# Swapping side chains on a minibinder for a DUF2478 protein

The target was a DUF2478 domain-containing protein from the bacterium Aliiroseovarius crassostreae, and the sequence used may cover just one domain. Its binding site combined helical surface with neighboring loops and the start of the chain.

Target sequence: MKLAYVIAPGRGKTNELLAGVADALGERGLRLAGTVQLDTERAEEFHCDMDVLVLPDGPKIRISQYLGANARGCKLNPEALEMAVAATETQITKGADLLIVNKFGKQEAEGRGFRHAVGEALSRDIPAIIGVAGTTVDAFLDYVGDAEELPPEPDALLSWALEATGQTK

The starting design was a 77-residue minibinder: QNYTRRERLMKLEVAYHMVMDQYKDMGSGRVSGEPAQEMLAPLLEGFEAAARLQQTEDEKQRARDDLAEIEAAAAAQ

Modelled complex:
Amino acid sequence: MKLAYVIAPGRGKTNELLAGVADALGERGLRLAGTVQLDTERAEEFHCDMDVLVLPDGPKIRISQYLGANARGCKLNPEALEMAVAATETQITKGADLLIVNKFGKQEAEGRGFRHAVGEALSRDIPAIIGVAGTTVDAFLDYVGDAEELPPEPDALLSWALEATGQTK
Amino acid sequence: QNYTRRERLMKLEVAYHMVMDQYKDMGSGRVSGEPAQEMLAPLLEGFEAAARLQQTEDEKQRARDDLAEIEAAAAAQ
């Protein structure tokens, strides 16, 4: 069982990298668990669209909420995040070839979100690749002990994922 | 099976934190009652299995230190 993480400048790069791994392994028929974040550019600067696709085939869940005039900016919707977590934990129990977690961030550092799903997958010898926020990398490493840091490059992540899932010749 | 040193450390730390997270959640009231107590047995079994994987003296000492923290957390309940 192998564990890797990536820290990339900005969430858009990390999301793109992990979605690429999910697409490539999905085309090979592997069973994936976890989430990839779906990013789209928006014309409205106050709109906040953090959507995750629960692997392998959905659902798509909006994990953000816009608080309107009474609050400013984008806020995580904890109930929506926990729906994505529950679906992910179900897939881990059914069996998965790879776990992809798009972000191990503040929720996970505080004992919530995907923290338990990561632990459960590793206990089951399911390899994982985790997007980690720079502000929470120390909490991540404390939780898992040690892990392989990958450069934020498509070839590096894909090569690692193919090897970790036994897809290399 | 044949885990690397990194993999043995990872299994130990994850198993330890899953136990400690359960005690933290019980202490804060996030989980309670018989269902919370019933979750402890499989978590402790998972930690014990991870501790048995450790091979070097440094690894075994880390497992003993982790067990001491678990026992302290249990006593504080």
């Amino acid at each position: 069982m192998k564990l890797a993480y990536v820290i990339a400048p900005g969430r858009g790069k990390t999301n793109e990298l992990l979605a690429g791994v999910a697409d490539a392994l999905g085309e090979r028929g592997l069973r994936l668990a976890g989430t990839v974040q779906l990013d789209t550019e928006r014309a409205e600067e106050f709109h906040c669209d953090m959507d995750v696709l629960v692997l392998p085939d959905g659902p798509k869940i909006r994990i953000s909420q816009y608080l309107g005039a009474n609050a400013r900016g984008c806020k995580l919707n904890p109930e929506a995040l926990e729906m994505a977590v529950a679906a992910t934990e179900t897939q881990i129990t059914k069996g998965a070839d790879l776990l992809i977690v798009n972000k191990f961030g503040k929720q996970e550092a505080e004992g919530r979100g995907f923290r338990h799903a990561v632990g459960e997958a590793l206990s089951r010898d399911i390899p994982a690749i985790i997007g980690v926020a720079g502000t929470t990398v120390d909490a991540f490493l404390d939780y898992v002990g040690d892990a392989e840091e990958l450069p934020p490059e498509p070839d590096a992540l894909l090569s690692w994922a193919l090897e970790a899932t036994g897809q290399t010749k | 099976q044949n885990y690397t040193r990194r993999e043995r450390l990872m299994k130990l730390e994850v198993a330890y934190h899953m136990v400690m997270d359960q005690y933290k959640d019980m202490g804060s009231g996030r989980v309670s009652g018989e269902p919370a107590q019933e979750m402890l047995a499989p978590l402790l079994e998972g930690f014990e299995a991870a501790a048995r994987l450790q091979q070097t003296e440094d690894e075994k000492q880390r497992a003993r230190d982790d067990l001491a923290e678990i026992e302290a957390a249990a006593a504080a309940q």

The binder's first helix lay across target G119, L122 and V144, a largely nonpolar patch bordered by charged R115, D125 and D146. A script chose the swaps and applied each set to the best design so far, called the parent sequence. Every structure and outcome here was computed, and none was measured in a lab.

## Trial 1: K24N

Binder K24, in the first helix, grazed target E110. In silico, the K24N variant's affinity fell far below that of the parent sequence. No reliable binding pose emerged, possibly because an attraction between lysine and glutamate was lost.

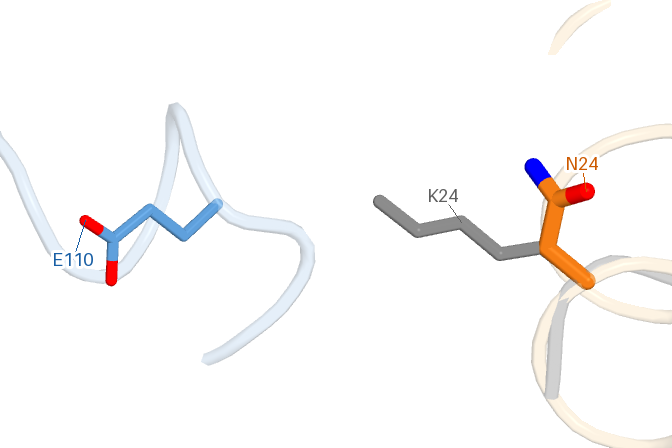
K24N overlaid on the parent pose near target E110, with the old side chain gray, the new one orange and target residues blue. Throughout, dashed lines are the polar contacts of just the one model drawn; only those that persist from model to model count as bonds in the text.

## Trial 2: K24E

This swap reversed the charge of the same lysine beside target E110. The variant was predicted to bind much more loosely, and its placement was uncertain. Both results at this position would fit a preference for positive charge, though so light a contact hardly explains their size.

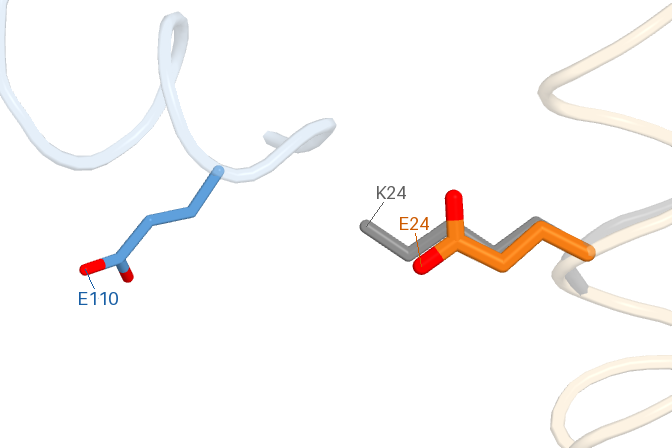
K24E overlaid on the parent pose near target E110.

## Trial 3: L9Q/E13D/K24A

Binder L9 rested on target G145, E13 lay against target V144 and G145, and K24 brushed target E110. With all three swapped, affinity was expected to drop sharply. The model could not place the binder confidently, and no single swap could be blamed.

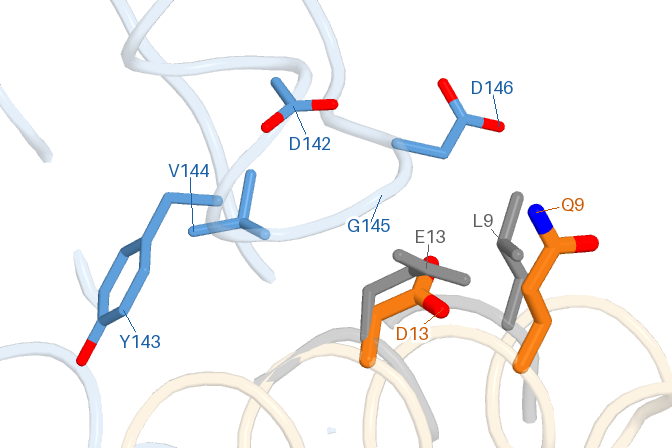
E13D and L9Q beside target residues D142 through D146.

## Trial 4: R6K

Binder R6, early in the first helix, formed a salt bridge with target D146 and lay against D146 and A147. According to the model, R6K likely diminished binding greatly. It gave no dependable pose despite keeping the charge, suggesting that arginine's reach or its flat, hydrogen-bonding tip mattered.

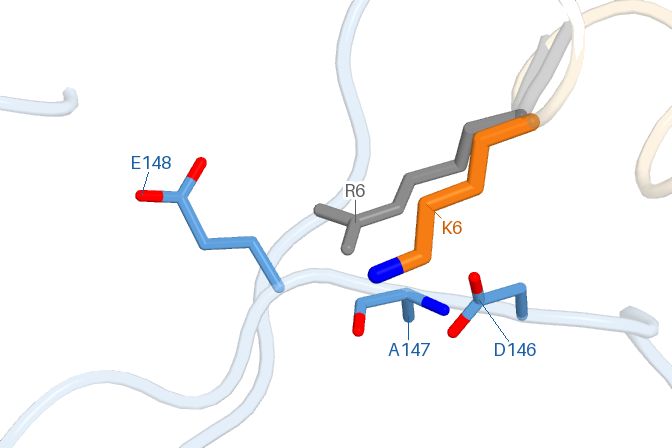
R6K overlaid on the parent pose near target D146 and A147.

## Trial 5: E13F

Phenylalanine replaced binder E13, which touched target V144 and G145. The swap appeared to compromise predicted binding severely, leaving the pose unresolved. A nonpolar ring may be a poor partner for the backbone groups along this part of the target.

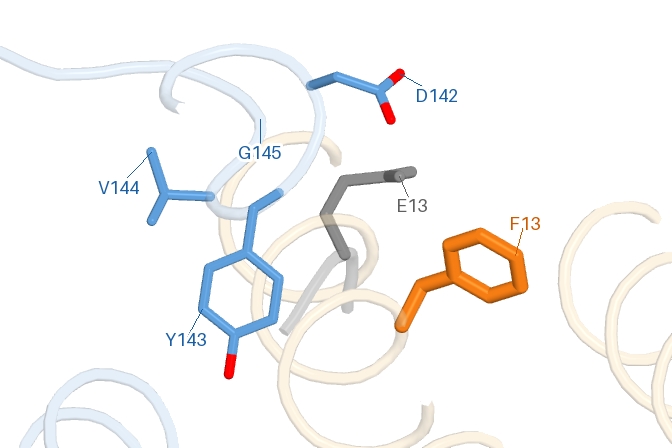
E13F overlaid on the parent pose near target V144 and G145.

## Trial 6: R6Y/M18H/R30I

Binder R6 paired with target D146, M18 covered target H116 and G119, and loop residue R30 skimmed target G111 and R112. Computed affinity declined steeply relative to the parent sequence. No clear pose formed; removing two positive charges or making position 18 more polar could have contributed.

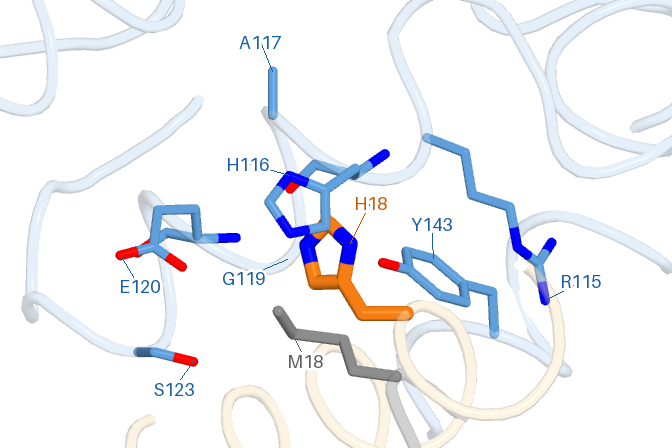
M18H overlaid on the parent pose near target H116 and G119.

## Trial 7: E7A/L9R/M18Y

Binder E7 hydrogen-bonded to the backbone of target M1, while L9 touched target G145 and M18 touched target H116 and G119. The modelled binder was far looser, with no trustworthy placement. Alanine's side chain cannot hydrogen-bond, but that loss could not be separated from the other swaps.

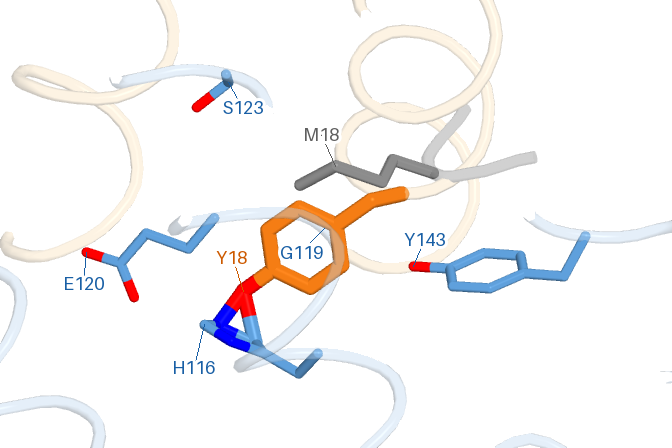
M18Y beside target H116, G119 and E120.

## Trial 8: R6I

Isoleucine replaced binder R6, the salt-bridge partner of target D146. Affinity was expected to decrease greatly, and the complex was poorly defined. A short, branched hydrocarbon presumably could not stand in for arginine at this acidic loop.

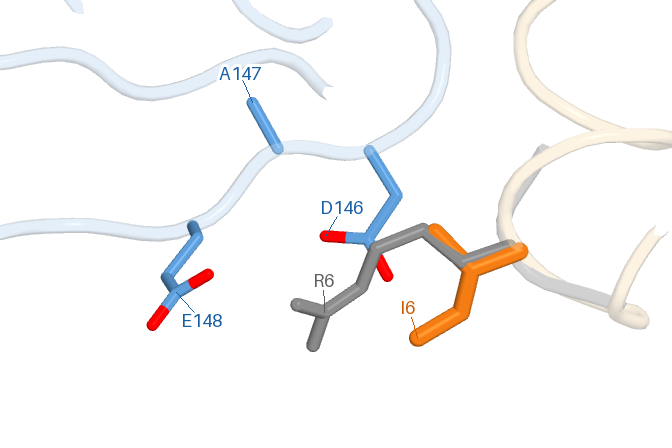
R6I overlaid on the parent pose near target D146 and A147.

## Trial 9: H17W

Binder H17, midway along the first helix, hydrogen-bonded to the backbone of target D142 and nestled against D142 and Y143. The model indicated that H17W greatly diminished binding. With no firm pose to inspect, one plausible reason is that tryptophan was too bulky here.

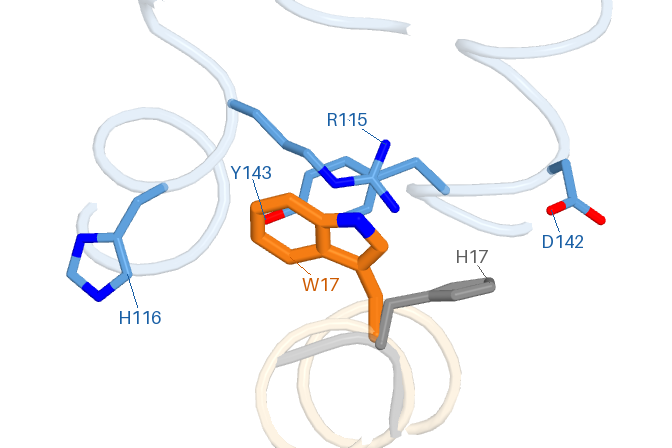
H17W overlaid on the parent pose near target D142 and Y143.

## Trial 10: E13M

Methionine replaced binder E13 against target V144 and G145. This appeared to weaken predicted binding substantially, and the binder's position was again uncertain. Together with E13F, it suggested that nonpolar contact alone did not suit position 13.

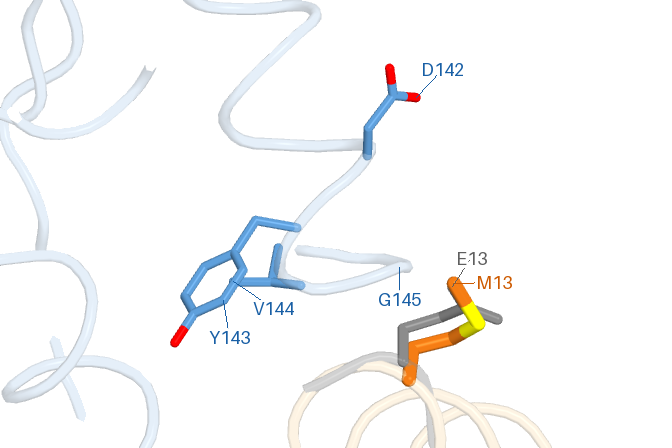
E13M beside target residues D142 through G145.

## Trial 11: H17N/G27S/Q54M

Binder H17 bonded to the backbone of target D142, whereas G27 in the first helix and Q54 in a loop had no lasting target contacts. In silico, affinity improved greatly, and this variant became the parent sequence.

The new N17 hydrogen-bonded to the backbones of both target D142 and Y143 and rested against Y143, while S27 and M54 made no steady contact. Elsewhere, binder R6 gained a bond to the backbone of target A147, and L9 lost touch with target G145. Asparagine's compact amide can both donate and accept hydrogen bonds, making it a plausible contributor, but it was never tested alone.

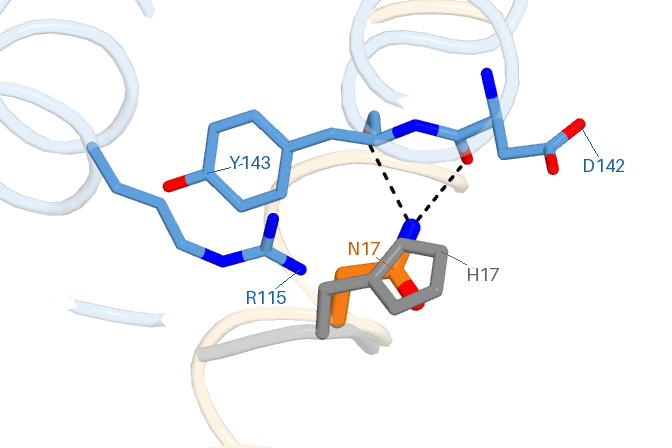
H17N beside target R115, D142 and Y143.

## Trial 12: K11R

Binder K11 touched target M1, hydrogen-bonded to the backbone of target L122 and formed a salt bridge with target D125. The K11R binder was predicted to be far looser than the new parent sequence. R11 kept only the salt bridge, so its broader tip may have fitted less well than lysine's small amine.

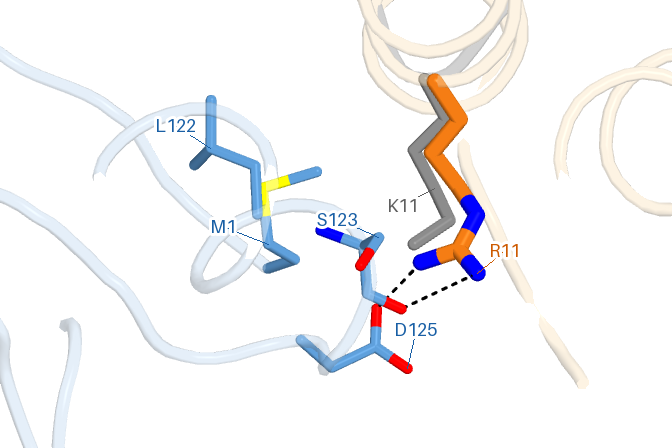
K11R beside target M1, L122 and D125.

## Trial 13: R6Q/V14T/R30Y

Binder R6 engaged target D146 and A147, V14 sat on target G119 and V144, and R30 lay near the similarly charged target R112. With these swaps, expected affinity fell sharply, and no convincing pose emerged. Losing a salt bridge or putting a hydroxyl on the nonpolar patch may have outweighed any relief of charge repulsion.

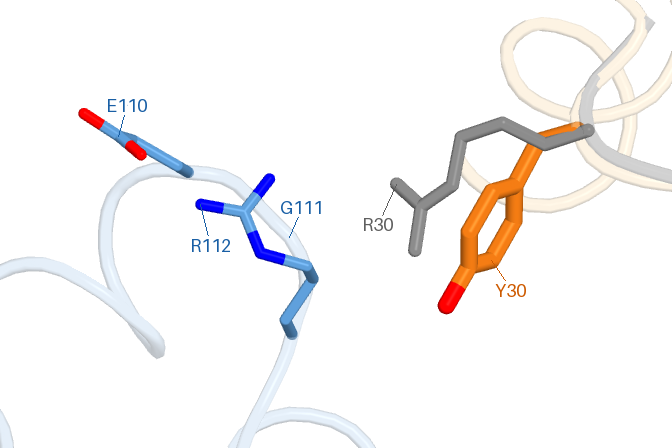
R30Y overlaid on the parent pose near target G111 and R112.

## Trial 14: E13H

Histidine replaced binder E13, which still lay against target V144 and G145. According to the model, the swap likely enhanced binding, and it was carried forward.

H13 kept both contacts and added a hydrogen bond to the backbone of target D142, although binder R6 lost its bond to target A147. Histidine can donate a hydrogen bond to a backbone carbonyl, which phenylalanine, methionine and the charged acidic side chains cannot. That difference may explain the pattern at this position.

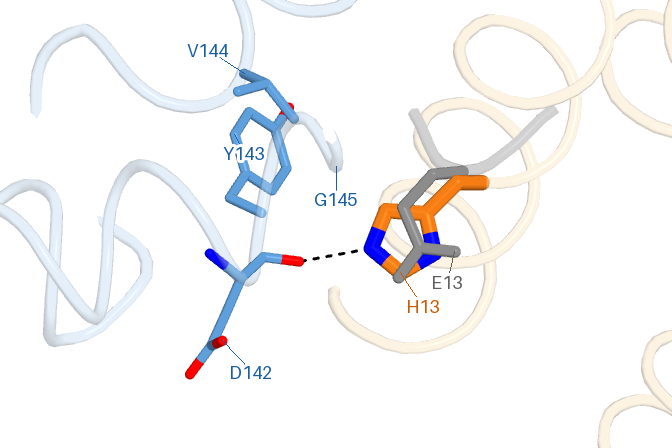
E13H beside target D142, V144 and G145.

## Trial 15: M39E

Binder M39, in the second helix, made glancing contact with target H116. M39E appeared neutral for predicted binding and was not kept. E39 was similarly peripheral, which may explain the tolerance. Binder V14 gained contact with target L122, while K11 lost a bond to the backbone of target S123.

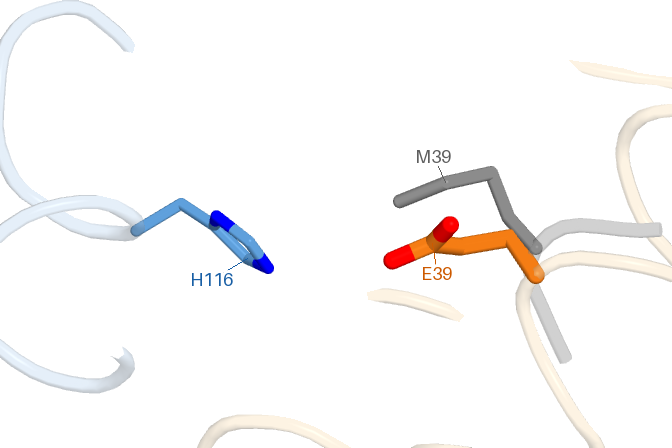
M39E beside target H116.

## Trial 16: M18F/D21E/R30K

Binder M18 touched target H116 and G119, D21 formed a salt bridge with target R115, and R30 sat near target R112. Computed affinity dropped far below that of the parent sequence, with no reliable pose. Each swap preserved charge, so shape or length probably mattered at one or more of these positions.

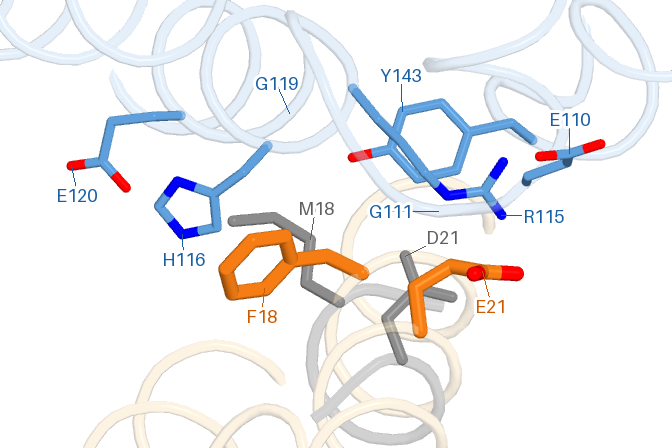
M18F and D21E overlaid on the parent pose near target R115, H116 and G119.

## Trial 17: G46I

Binder G46, in the second helix, had no consistent contact with the target. The G46I binder was predicted to be tighter and became the parent sequence.

I46 reached target S123, and binder V14 gained contact with target L122. Meanwhile, binder M10 lost contact with target M1, and K11 lost its bond to the backbone of target S123. Isoleucine probably extended the packing surface, and replacing flexible glycine may also have steadied the helix.

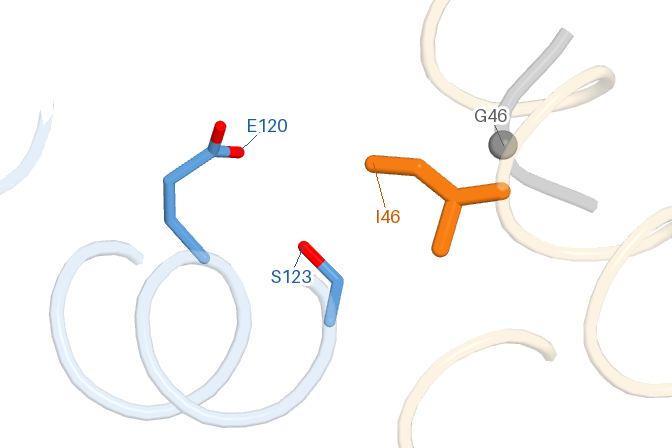
G46I beside target E120 and S123.

## Trial 18: K11R/A49R/M54Q

Binder K11 bonded to target L122 and D125, while A49 in the second helix and loop residue M54 had no regular target partners. With these swaps, affinity was expected to decrease greatly, so the parent sequence stayed.

R11 kept both interactions this time, and R49 and Q54 made no steady contact. Binder I46 lost target S123, R6 gained contacts with target D146 and A147, and E7's backbone partner shifted from target M1 to K2. Arginine at position 11 may again have fitted poorly, but the contacts did not settle the cause.

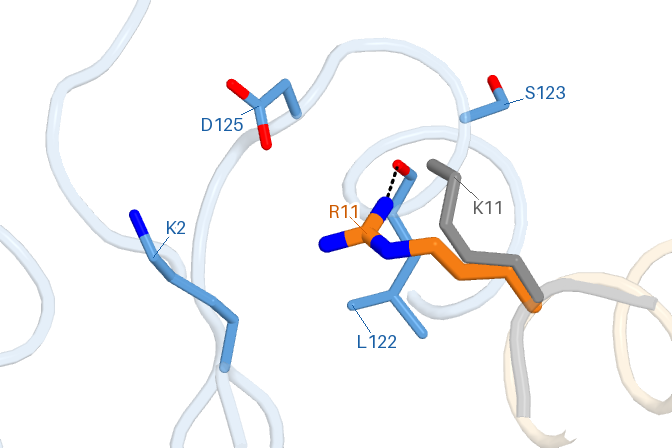
K11R beside target K2, L122, S123 and D125.

## The final design: E13H/H17N/G27S/G46I/Q54M

The best design came from trial 17 and included the swaps from trials 11 and 14. It was predicted to bind far better than the start, with a confidently modelled interface.

Final sequence: QNYTRRERLMKLHVAYNMVMDQYKDMSSGRVSGEPAQEMLAPLLEIFEAAARLMQTEDEKQRARDDLAEIEAAAAAQ

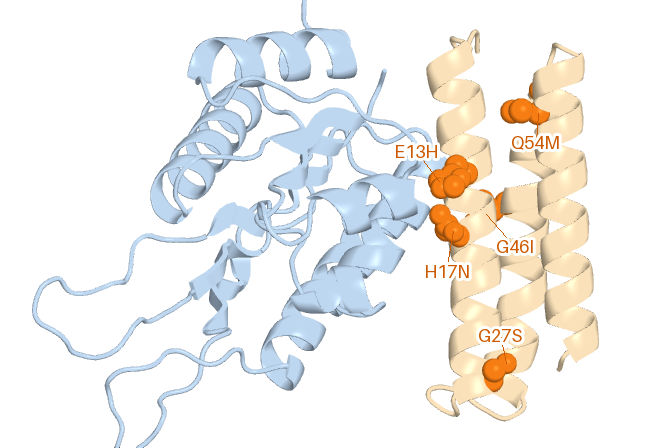
The final complex, with the target pale blue, the binder pale orange and side chains that differ from the start as orange spheres.

## What this target wants from a binder

The predictions favored a helix with a nonpolar center: binder M10, V14 and M18 together covered target G119, L122 and V144. From the second helix, binder I46 added packing against target S123. Beside that center, the favored designs used hydrogen-bond donors, binder H13 and N17, to engage the target backbone around D142 and Y143.

Around the rim, binder R6, K11 and D21 paired with target D146, D125 and R115, respectively. Binder Y3 hydrogen-bonded to target D125, E7 to the backbone of target M1, and R30 to the backbone of target G111.

The predictions argued against nonpolar side chains at binder position 13, tryptophan at 17, and replacing R6 or K24. Matching charge was not enough, since both R6K and K11R sharply weakened modelled binding.